# Designing a minibinder for an NlpC/P60 domain-containing protein

The target was an NlpC/P60 domain-containing protein from Gemmatimonadota.

Target sequence: MWGGTQDNGFDCSGLIQYAYGQHGIRLPRMSRDQAHAGAEVTPVADALRPGDILLFSARPGAGVTHVGLYVGELKFIHSSNRGVKLSRLDPADPEGAYWLDRWVGARRVIP

Starting binder sequence: MSKKKKKRKKLLKSIFSFFKDELEKTISIAKNSGSGSRESIEASKEDYNEFLDVYKKFERALN

Here is the predicted structure of the unmutated complex.
């Protein structure tokens, strides 16, 4: 599988779709459509549960352009143009501020 | 623990194992391709180790 070769919504959402699809949870291919999958979760740290899909927007008004999988402890896994990586939602972390600024929603697809 | 909660936990364990393997692959590709810098390889190893720590804590809830 060739994931993370482009910095767009297809690679990130394809990874999430594949991971869940292996377990019979079918998700749409595109990040913008995954934004409506499952149940809505308020995008605050206390509401998150491992397995939730995090929704990000690259800029105001762009809609959902990137997705990741929340794994707990303010950490999530996602596809980048350099491969699968772990990132943070922790404001004390330099990258955390970047992702927090872009965080626009969360979805729960495990019942 | 209810049947539903047990099934959810089993599913998450499998998904976490998948991502553990994907993080390992990222490290291998960086090492073998010659295109990965030393800094990039170390960053990927750090991601792997941080994920293992989260995964261990998740599994500890089973005990």
């Amino acid at each position: 599988m060739w994931g993370g070769t482009q910095d767009n919504g297809f690679d990130c959402s394809g990874l999430i779709q594949y991971a869940y699809g292996q377990h019979g949870i079918r998700l749409p291919r595109m990040s913008r459509d995954q934004a409506h999958a499952g149940a809505e979760v308020t995008p605050v740290a206390d509401a998150l549960r491992p397995g939730d899909i995090l929704l990000f927007s690259a800029r105001p008004g762009a809609g959902v352009t990137h997705v990741g999988l929340y794994v707990g402890e303010l950490k999530f896994i996602h596809s980048s143009n350099r491969g699968v990586k772990l990132s943070r939602l922790d404001p004390a972390d330099p990258e955390g501020a970047y992702w927090l600024d872009r965080w626009v929603g969360a979805r729960r697809v495990i019942p | 623990m209810s049947k539903k909660k047990k099934k959810r936990k089993k599913l998450l364990k499998s998904i976490f194992s998948f991502f553990k393997d994907e993080l390992e692959k990222t490290i291998s590709i960086a090492k073998n391709s010659g295109s990965g810098s030393r800094e990039s390889i170390e960053a990927s190893k750090e991601d792997y180790n941080e994920f293992l720590d989260v995964y261990k804590k998740f599994e500890r809830a089973l005990n």

All structures and binding outcomes described here were predicted by computer, not measured.

## The start of the first helix

Round 1 changed the binder's Lys4 to Arg, Arg8 to Met and Leu12 to Phe, and computed binding went down sharply. Arg4 lost the lysine's contact with target Pro111, while Phe12 left target Ile110 for Pro50 and Gly51. Met8 kept its packing on Ile110 and removed a positive charge near target Arg49. Any of the mutations could have contributed to the loss, and the starting design remained the current lead.

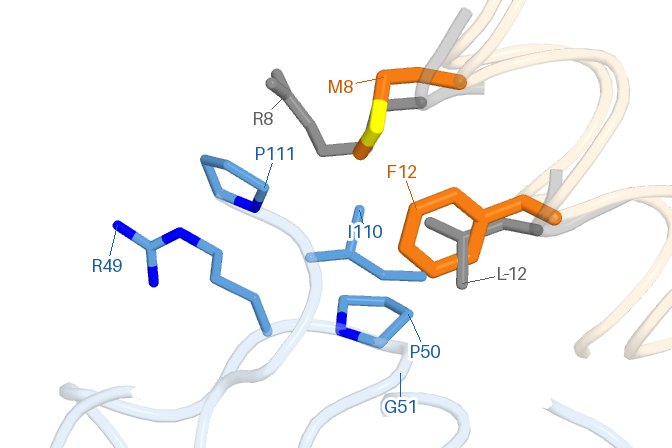
Leu12 to Phe and Arg8 to Met near target Arg49, Pro50 and Ile110, with old side chains gray, new ones orange and target residues blue. Throughout, dashed lines are the polar contacts of just the one model drawn; the discussion ignores those that don't recur across predictions.

In round 2, Lys4 to Phe, Arg8 to Val and Leu12 to Met made the modelled interface deteriorate. The binder shifted, placing Phe4 against target Arg49 and Ile110 and Val8 against Pro50, while Met12 only grazed Val71. Binder Ile15 lost its packing on target Tyr20 and His23, so the new contacts may have come at the expense of established ones. The mutations were dropped.

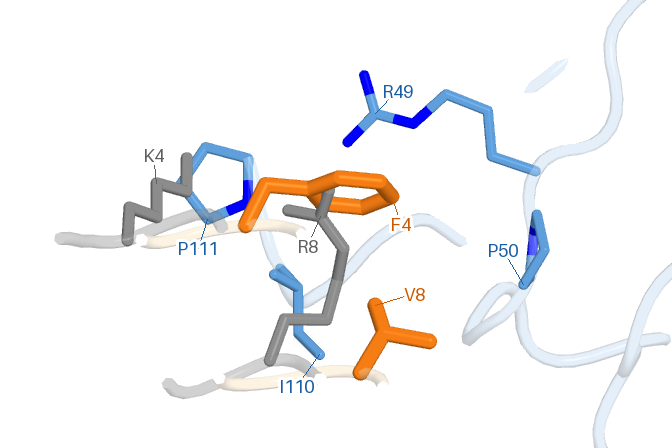
Arg8 to Val and Lys4 to Phe near target Arg49, Pro50 and Ile110, with the old binder overlaid on the new pose.

## The hydrophobic center

Round 3 took binder Phe19 to Tyr, and computed binding went down. Both rings packed on target Leu15, Ala19, Leu69 and Ile77, so lost contacts did not explain the rejection. Tyrosine adds a hydroxyl, which was probably costly to bury among these nonpolar side chains.

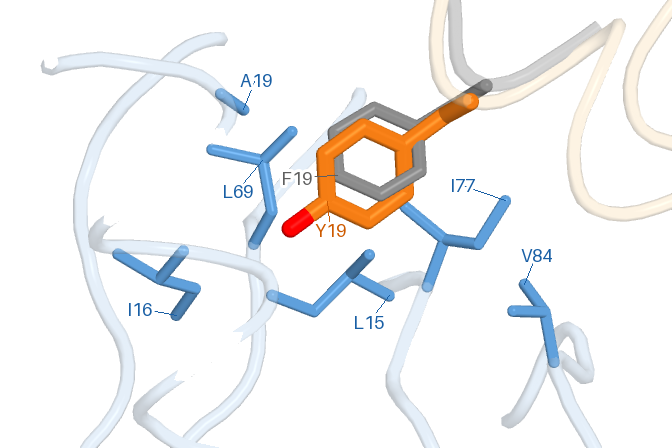
Phe19 to Tyr among target Leu15, Ala19, Leu69 and Ile77.

With Phe16 to Glu, Glu22 to Gln and Phe51 to Thr in round 4, the modelled interface deteriorated severely. The binder could no longer be placed reliably, and the variant was discarded. Previously, Phe16 had touched target Val71, Glu22 had touched Val84, and Phe51 had covered Val71, Ile77 and Leu86. Trading aromatic rings for polar groups plausibly removed much of the hydrophobic contact.

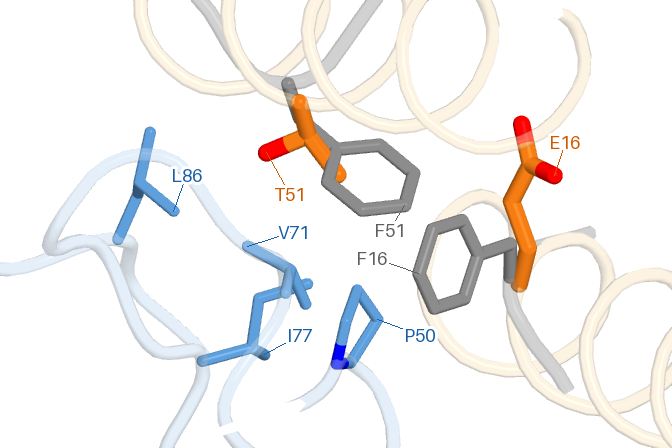
Phe51 to Thr and Phe16 to Glu near target Val71, Ile77 and Leu86.

Binder Leu23 to Phe, in round 5, left computed binding about level and was not kept. The ring retained leucine's contacts with target Val84 and Lys85 and reached Ile77 and Leu86. However, binder Asp47 lost its hydrogen bond to the Leu86 backbone and Glu22 left Val84, so gains and losses may have cancelled.

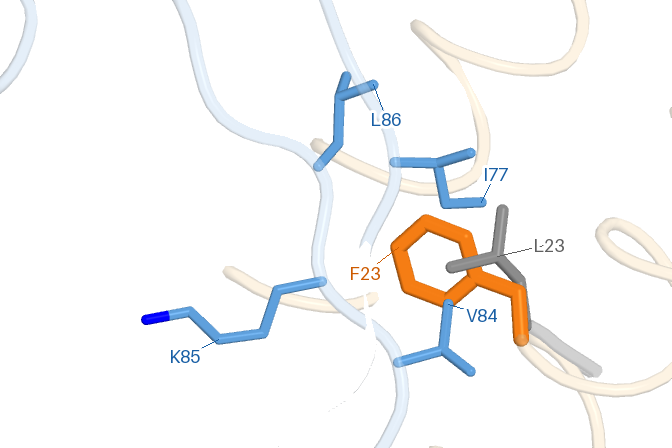
Leu23 to Phe beside target Ile77, Val84, Lys85 and Leu86.

Round 6 changed only binder Phe16 to Ser, and computed binding fell steeply. Phenylalanine had rested on target Val71, whereas serine made no lasting contact. The current lead was retained, and the result suggested that this position needed a sizeable nonpolar side chain.

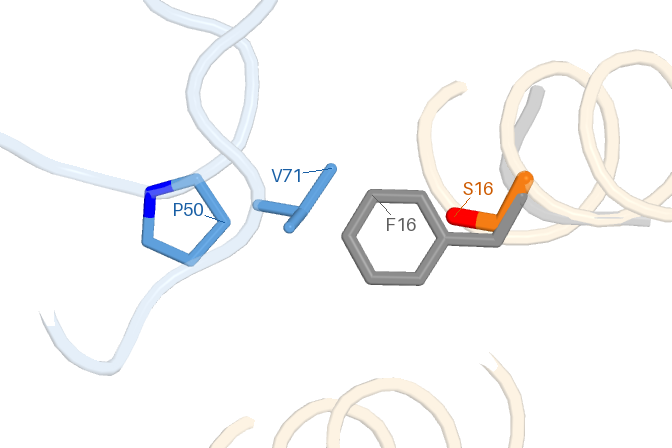
Phe16 to Ser near target Pro50 and Val71.

Round 7 combined Ile15 to Thr, Thr26 to Ile and Lys57 to Phe; the modelled interface deteriorated badly, with no dependable pose remaining. In the current lead, which stayed, Ile15 packed on target Tyr20 and His23, Thr26 hydrogen-bonded to the Val84 backbone, and Lys57 paired with Glu73. Each mutation altered the chemistry behind an interaction, so none could be singled out.

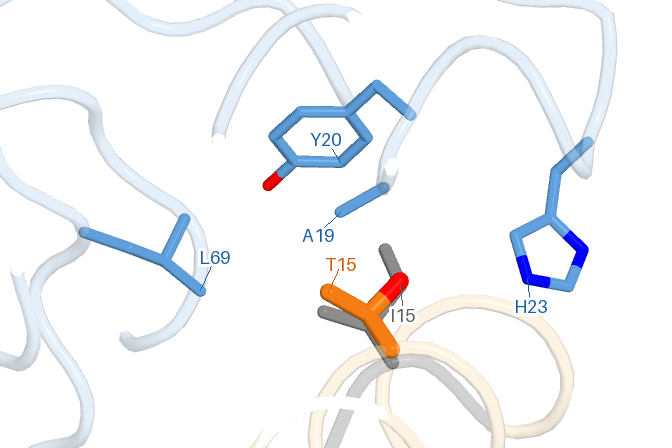
Ile15 to Thr near target Ala19, Tyr20 and His23.

## The two helices and the target's strands

In round 8, binder Val54 to Ile improved the modelled interface. Isoleucine kept valine's contact with target Val71 and also reached Lys75, while binder Phe16 gained packing on Leu69. The extra carbon probably filled spare room at the edge of the hydrophobic patch. This variant became the current lead.

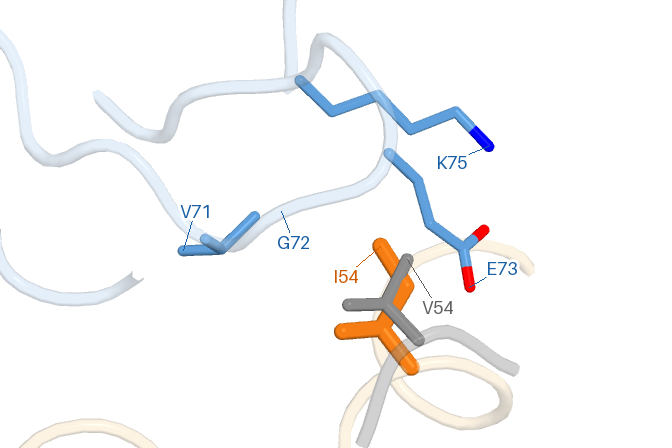
Val54 to Ile beside target Val71, Glu73 and Lys75.

Round 9 repeated Leu23 to Phe on this background, and computed binding barely moved. The ring again added target Ile77 and Leu86 to its contacts, and binder Asp47 again lost its backbone hydrogen bond. A larger contact area was evidently no guarantee of a gain, and leucine stayed.

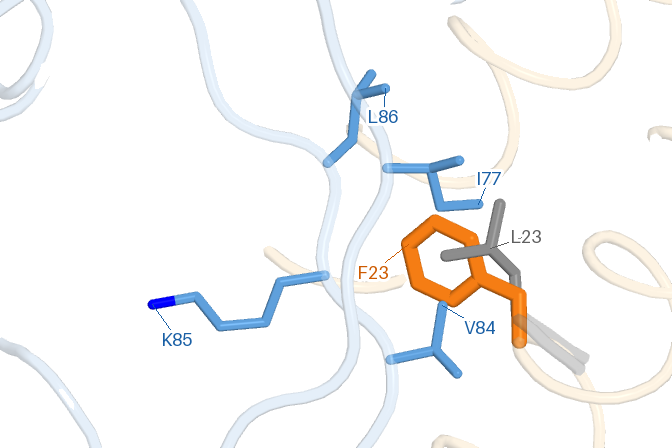
Leu23 to Phe in the Ile54 binder, beside target Ile77, Val84, Lys85 and Leu86.

When round 10 changed binder Phe16 to Met, the modelled interface held steady. Methionine lost target Leu69 but still reached Val71. Considered alongside serine, this implied that hydrophobic bulk mattered more than an aromatic ring. Phe16 was retained.

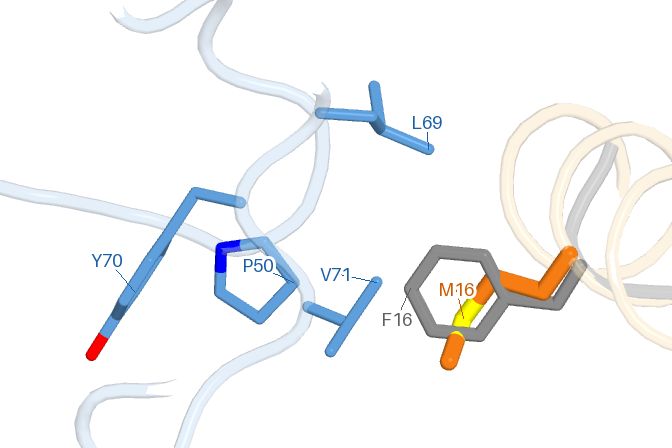
Phe16 to Met near target Leu69 and Val71.

Round 11 brought Leu23 to Ala, Asp47 to Gly and Glu50 to Asn, and computed binding went far down. Ala23 merely brushed target Ile77 and Val84, Gly47 lost the hydrogen bond to Leu86, and Asn50 lost the salt bridge with Arg88. Glycine also tends to destabilize helices. The set was rejected without revealing which loss mattered most.

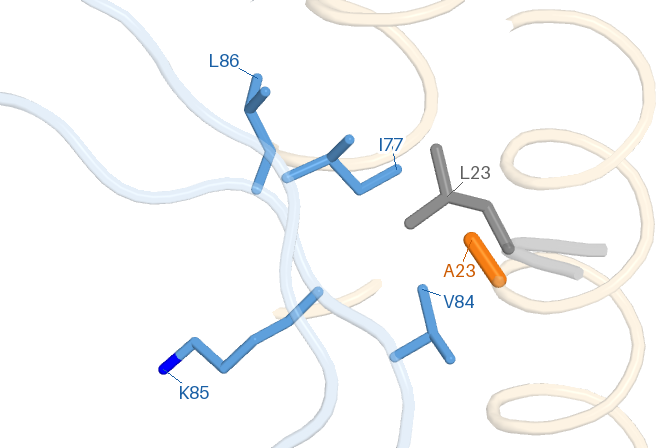
Leu23 to Ala near target Ile77, Val84, Lys85 and Leu86.

Binder Asn49 to Ser made little difference to computed binding in round 12 and was set aside. Neither side chain made steady contact with the target, which probably explained the tolerance.

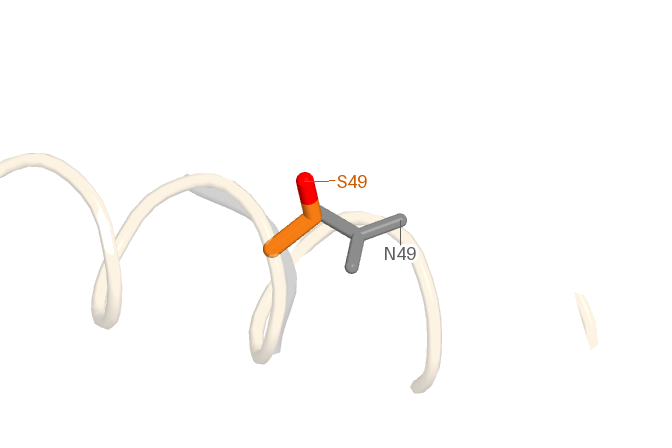
Asn49 to Ser, with no target residue close enough to be drawn.

In round 13, Phe16 to Asp, Ser35 to Glu and Asp47 to Glu caused the modelled interface to deteriorate greatly. The binder shifted, and Asp16 lost the packing on target Leu69 and Val71. Glu47 exchanged its predecessor's contacts with Leu86 for a salt bridge to Lys85, while loop position 35 stayed clear of the target. Round 6 made position 16 the likeliest cause, and none of the mutations was kept.

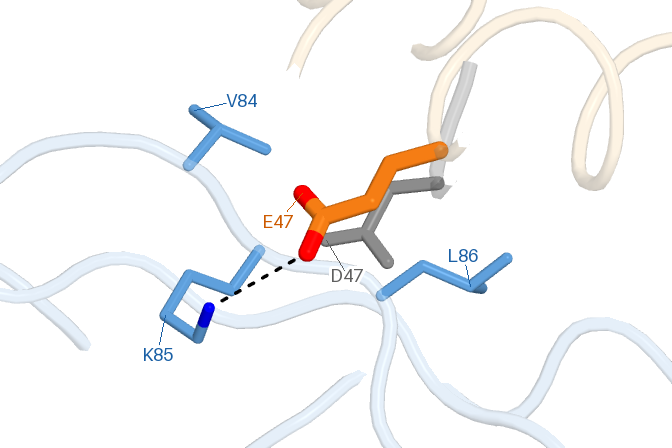
Asp47 to Glu near target Val84, Lys85 and Leu86.

## Along the first helix and around the rim

Round 14 changed Arg8 to Tyr, Gly36 to Ile and Lys57 to Ala, and computed binding went up. Arg8 had touched target Ile110 but lay near the like-charged Arg49. Tyr8 packed on both and hydrogen-bonded to the Pro50 backbone. Loop position 36 had no steady target contact before or after, and Ala57 gave up the salt bridge with target Glu73.

Tyrosine offered the most plausible explanation, although it was never tested alone. Charge removal might not have sufficed, since Met8 and Val8 had appeared in poorer variants. All three mutations entered the current lead.

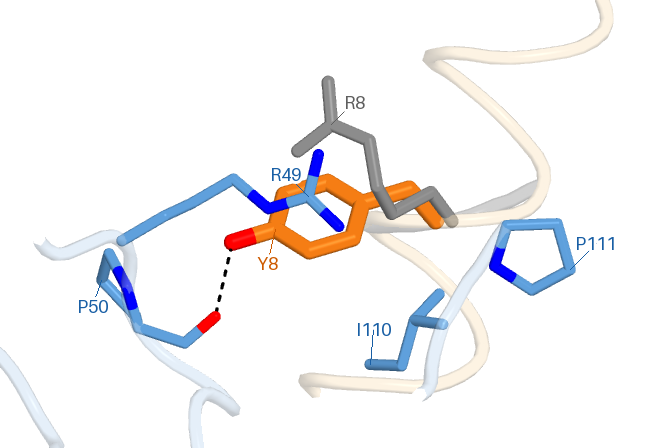
Arg8 to Tyr beside target Arg49, Pro50 and Ile110.

The modelled interface deteriorated in round 15, which changed binder Phe18 to Met. Methionine kept target Tyr18 and Ala19 but exchanged Leu15 for the polar Gln22. A broad, rigid ring apparently suited this helical surface better than a flexible chain, so Phe18 stayed.

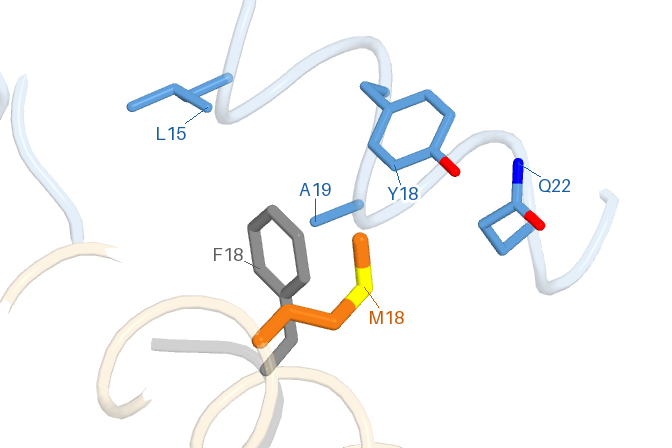
Phe18 to Met against target Leu15, Tyr18, Ala19 and Gln22.

Round 16 shortened binder Glu22 to Ala, leaving computed binding essentially unchanged. Alanine still packed on target Val84, suggesting that the carboxylate had contributed little. The mutation was not adopted.

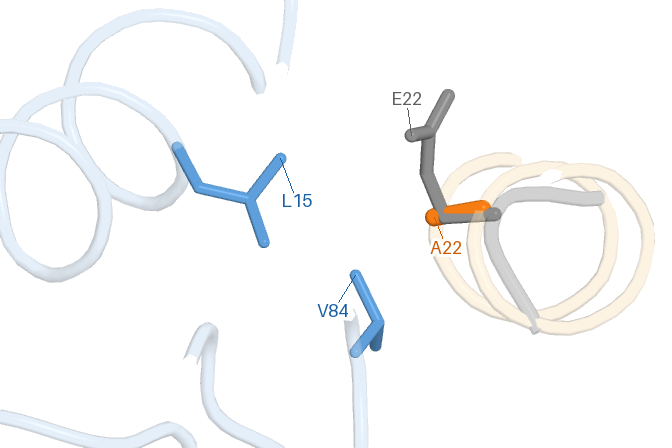
Glu22 to Ala near target Leu15 and Val84.

After binder Ser40 to Glu in round 17, the modelled interface was no better or worse. Serine had made no steady contact, whereas glutamate formed a salt bridge with target Arg82. Such pairs often gain little because both charges must shed water, and Ser40 remained.

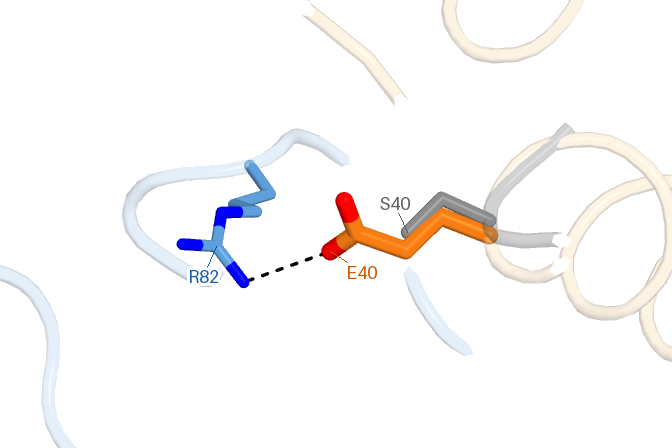
Ser40 to Glu beside target Arg82.

Round 18 reversed a charge with binder Glu46 to Lys, and computed binding stayed about the same. Glutamate had no steady partner, while lysine approached the positive target Arg88. Binder Ile54 also traded target Val71 and Lys75 for Glu73. These contacts did not explain the neutral result, and the current lead was kept.

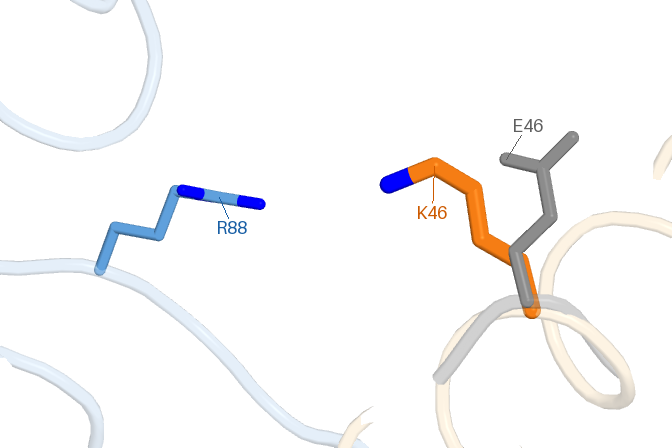
Glu46 to Lys near target Arg88.

Binder Leu23 to Thr, in round 19, sent computed binding sharply down. Leucine had packed on target Val84 and Lys85, but threonine only skimmed Ile77 and Val84. Together with the tolerated phenylalanine and the poor alanine-containing variant, this pointed to a need for a large hydrophobic side chain. Leucine was retained.

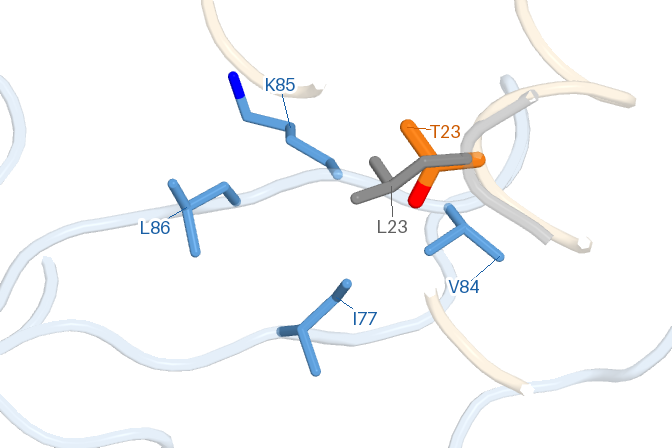
Leu23 to Thr near target Ile77, Val84, Lys85 and Leu86.

## The complex as a whole

The best design came from round 14 and carried Arg8 to Tyr, Gly36 to Ile, Val54 to Ile and Lys57 to Ala. Its computed binding was above that of the starting design, and its interface was predicted with confidence.

Final binder sequence: MSKKKKKYKKLLKSIFSFFKDELEKTISIAKNSGSISRESIEASKEDYNEFLDIYKAFERALN

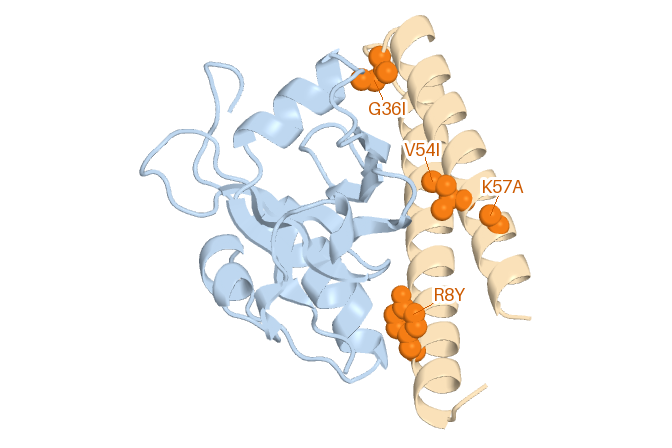
The final complex, with the target pale blue, the binder pale orange and side chains that differ from the start as orange spheres.

The predictions favored a hydrophobic center: binder Phe18 against target Leu15, Tyr18 and Ala19; Phe19 against Leu15, Ala19, Leu69 and Ile77; Phe or Met at position 16 against Val71; and Leu or Phe at position 23 against Val84 and Lys85. They preferred Ile to Val at position 54, beside target Val71 and Lys75.

With less certainty, since these were changed only in groups, they supported binder Tyr8 near target Arg49, Ile15 on Tyr20 and Phe51 on Val71 and Ile77. The same applied to the hydrogen bonds from binder Thr26 and Asp47 to the target's backbone, and to Glu50 pairing with target Arg88.

The predictions argued against small or polar side chains at binder positions 16 and 23, a hydroxyl on the ring at 19, and methionine at 18. Changes tried at positions 22, 40, 46 and 49 did little, so the models favored close nonpolar packing over additional charge pairs at the rim.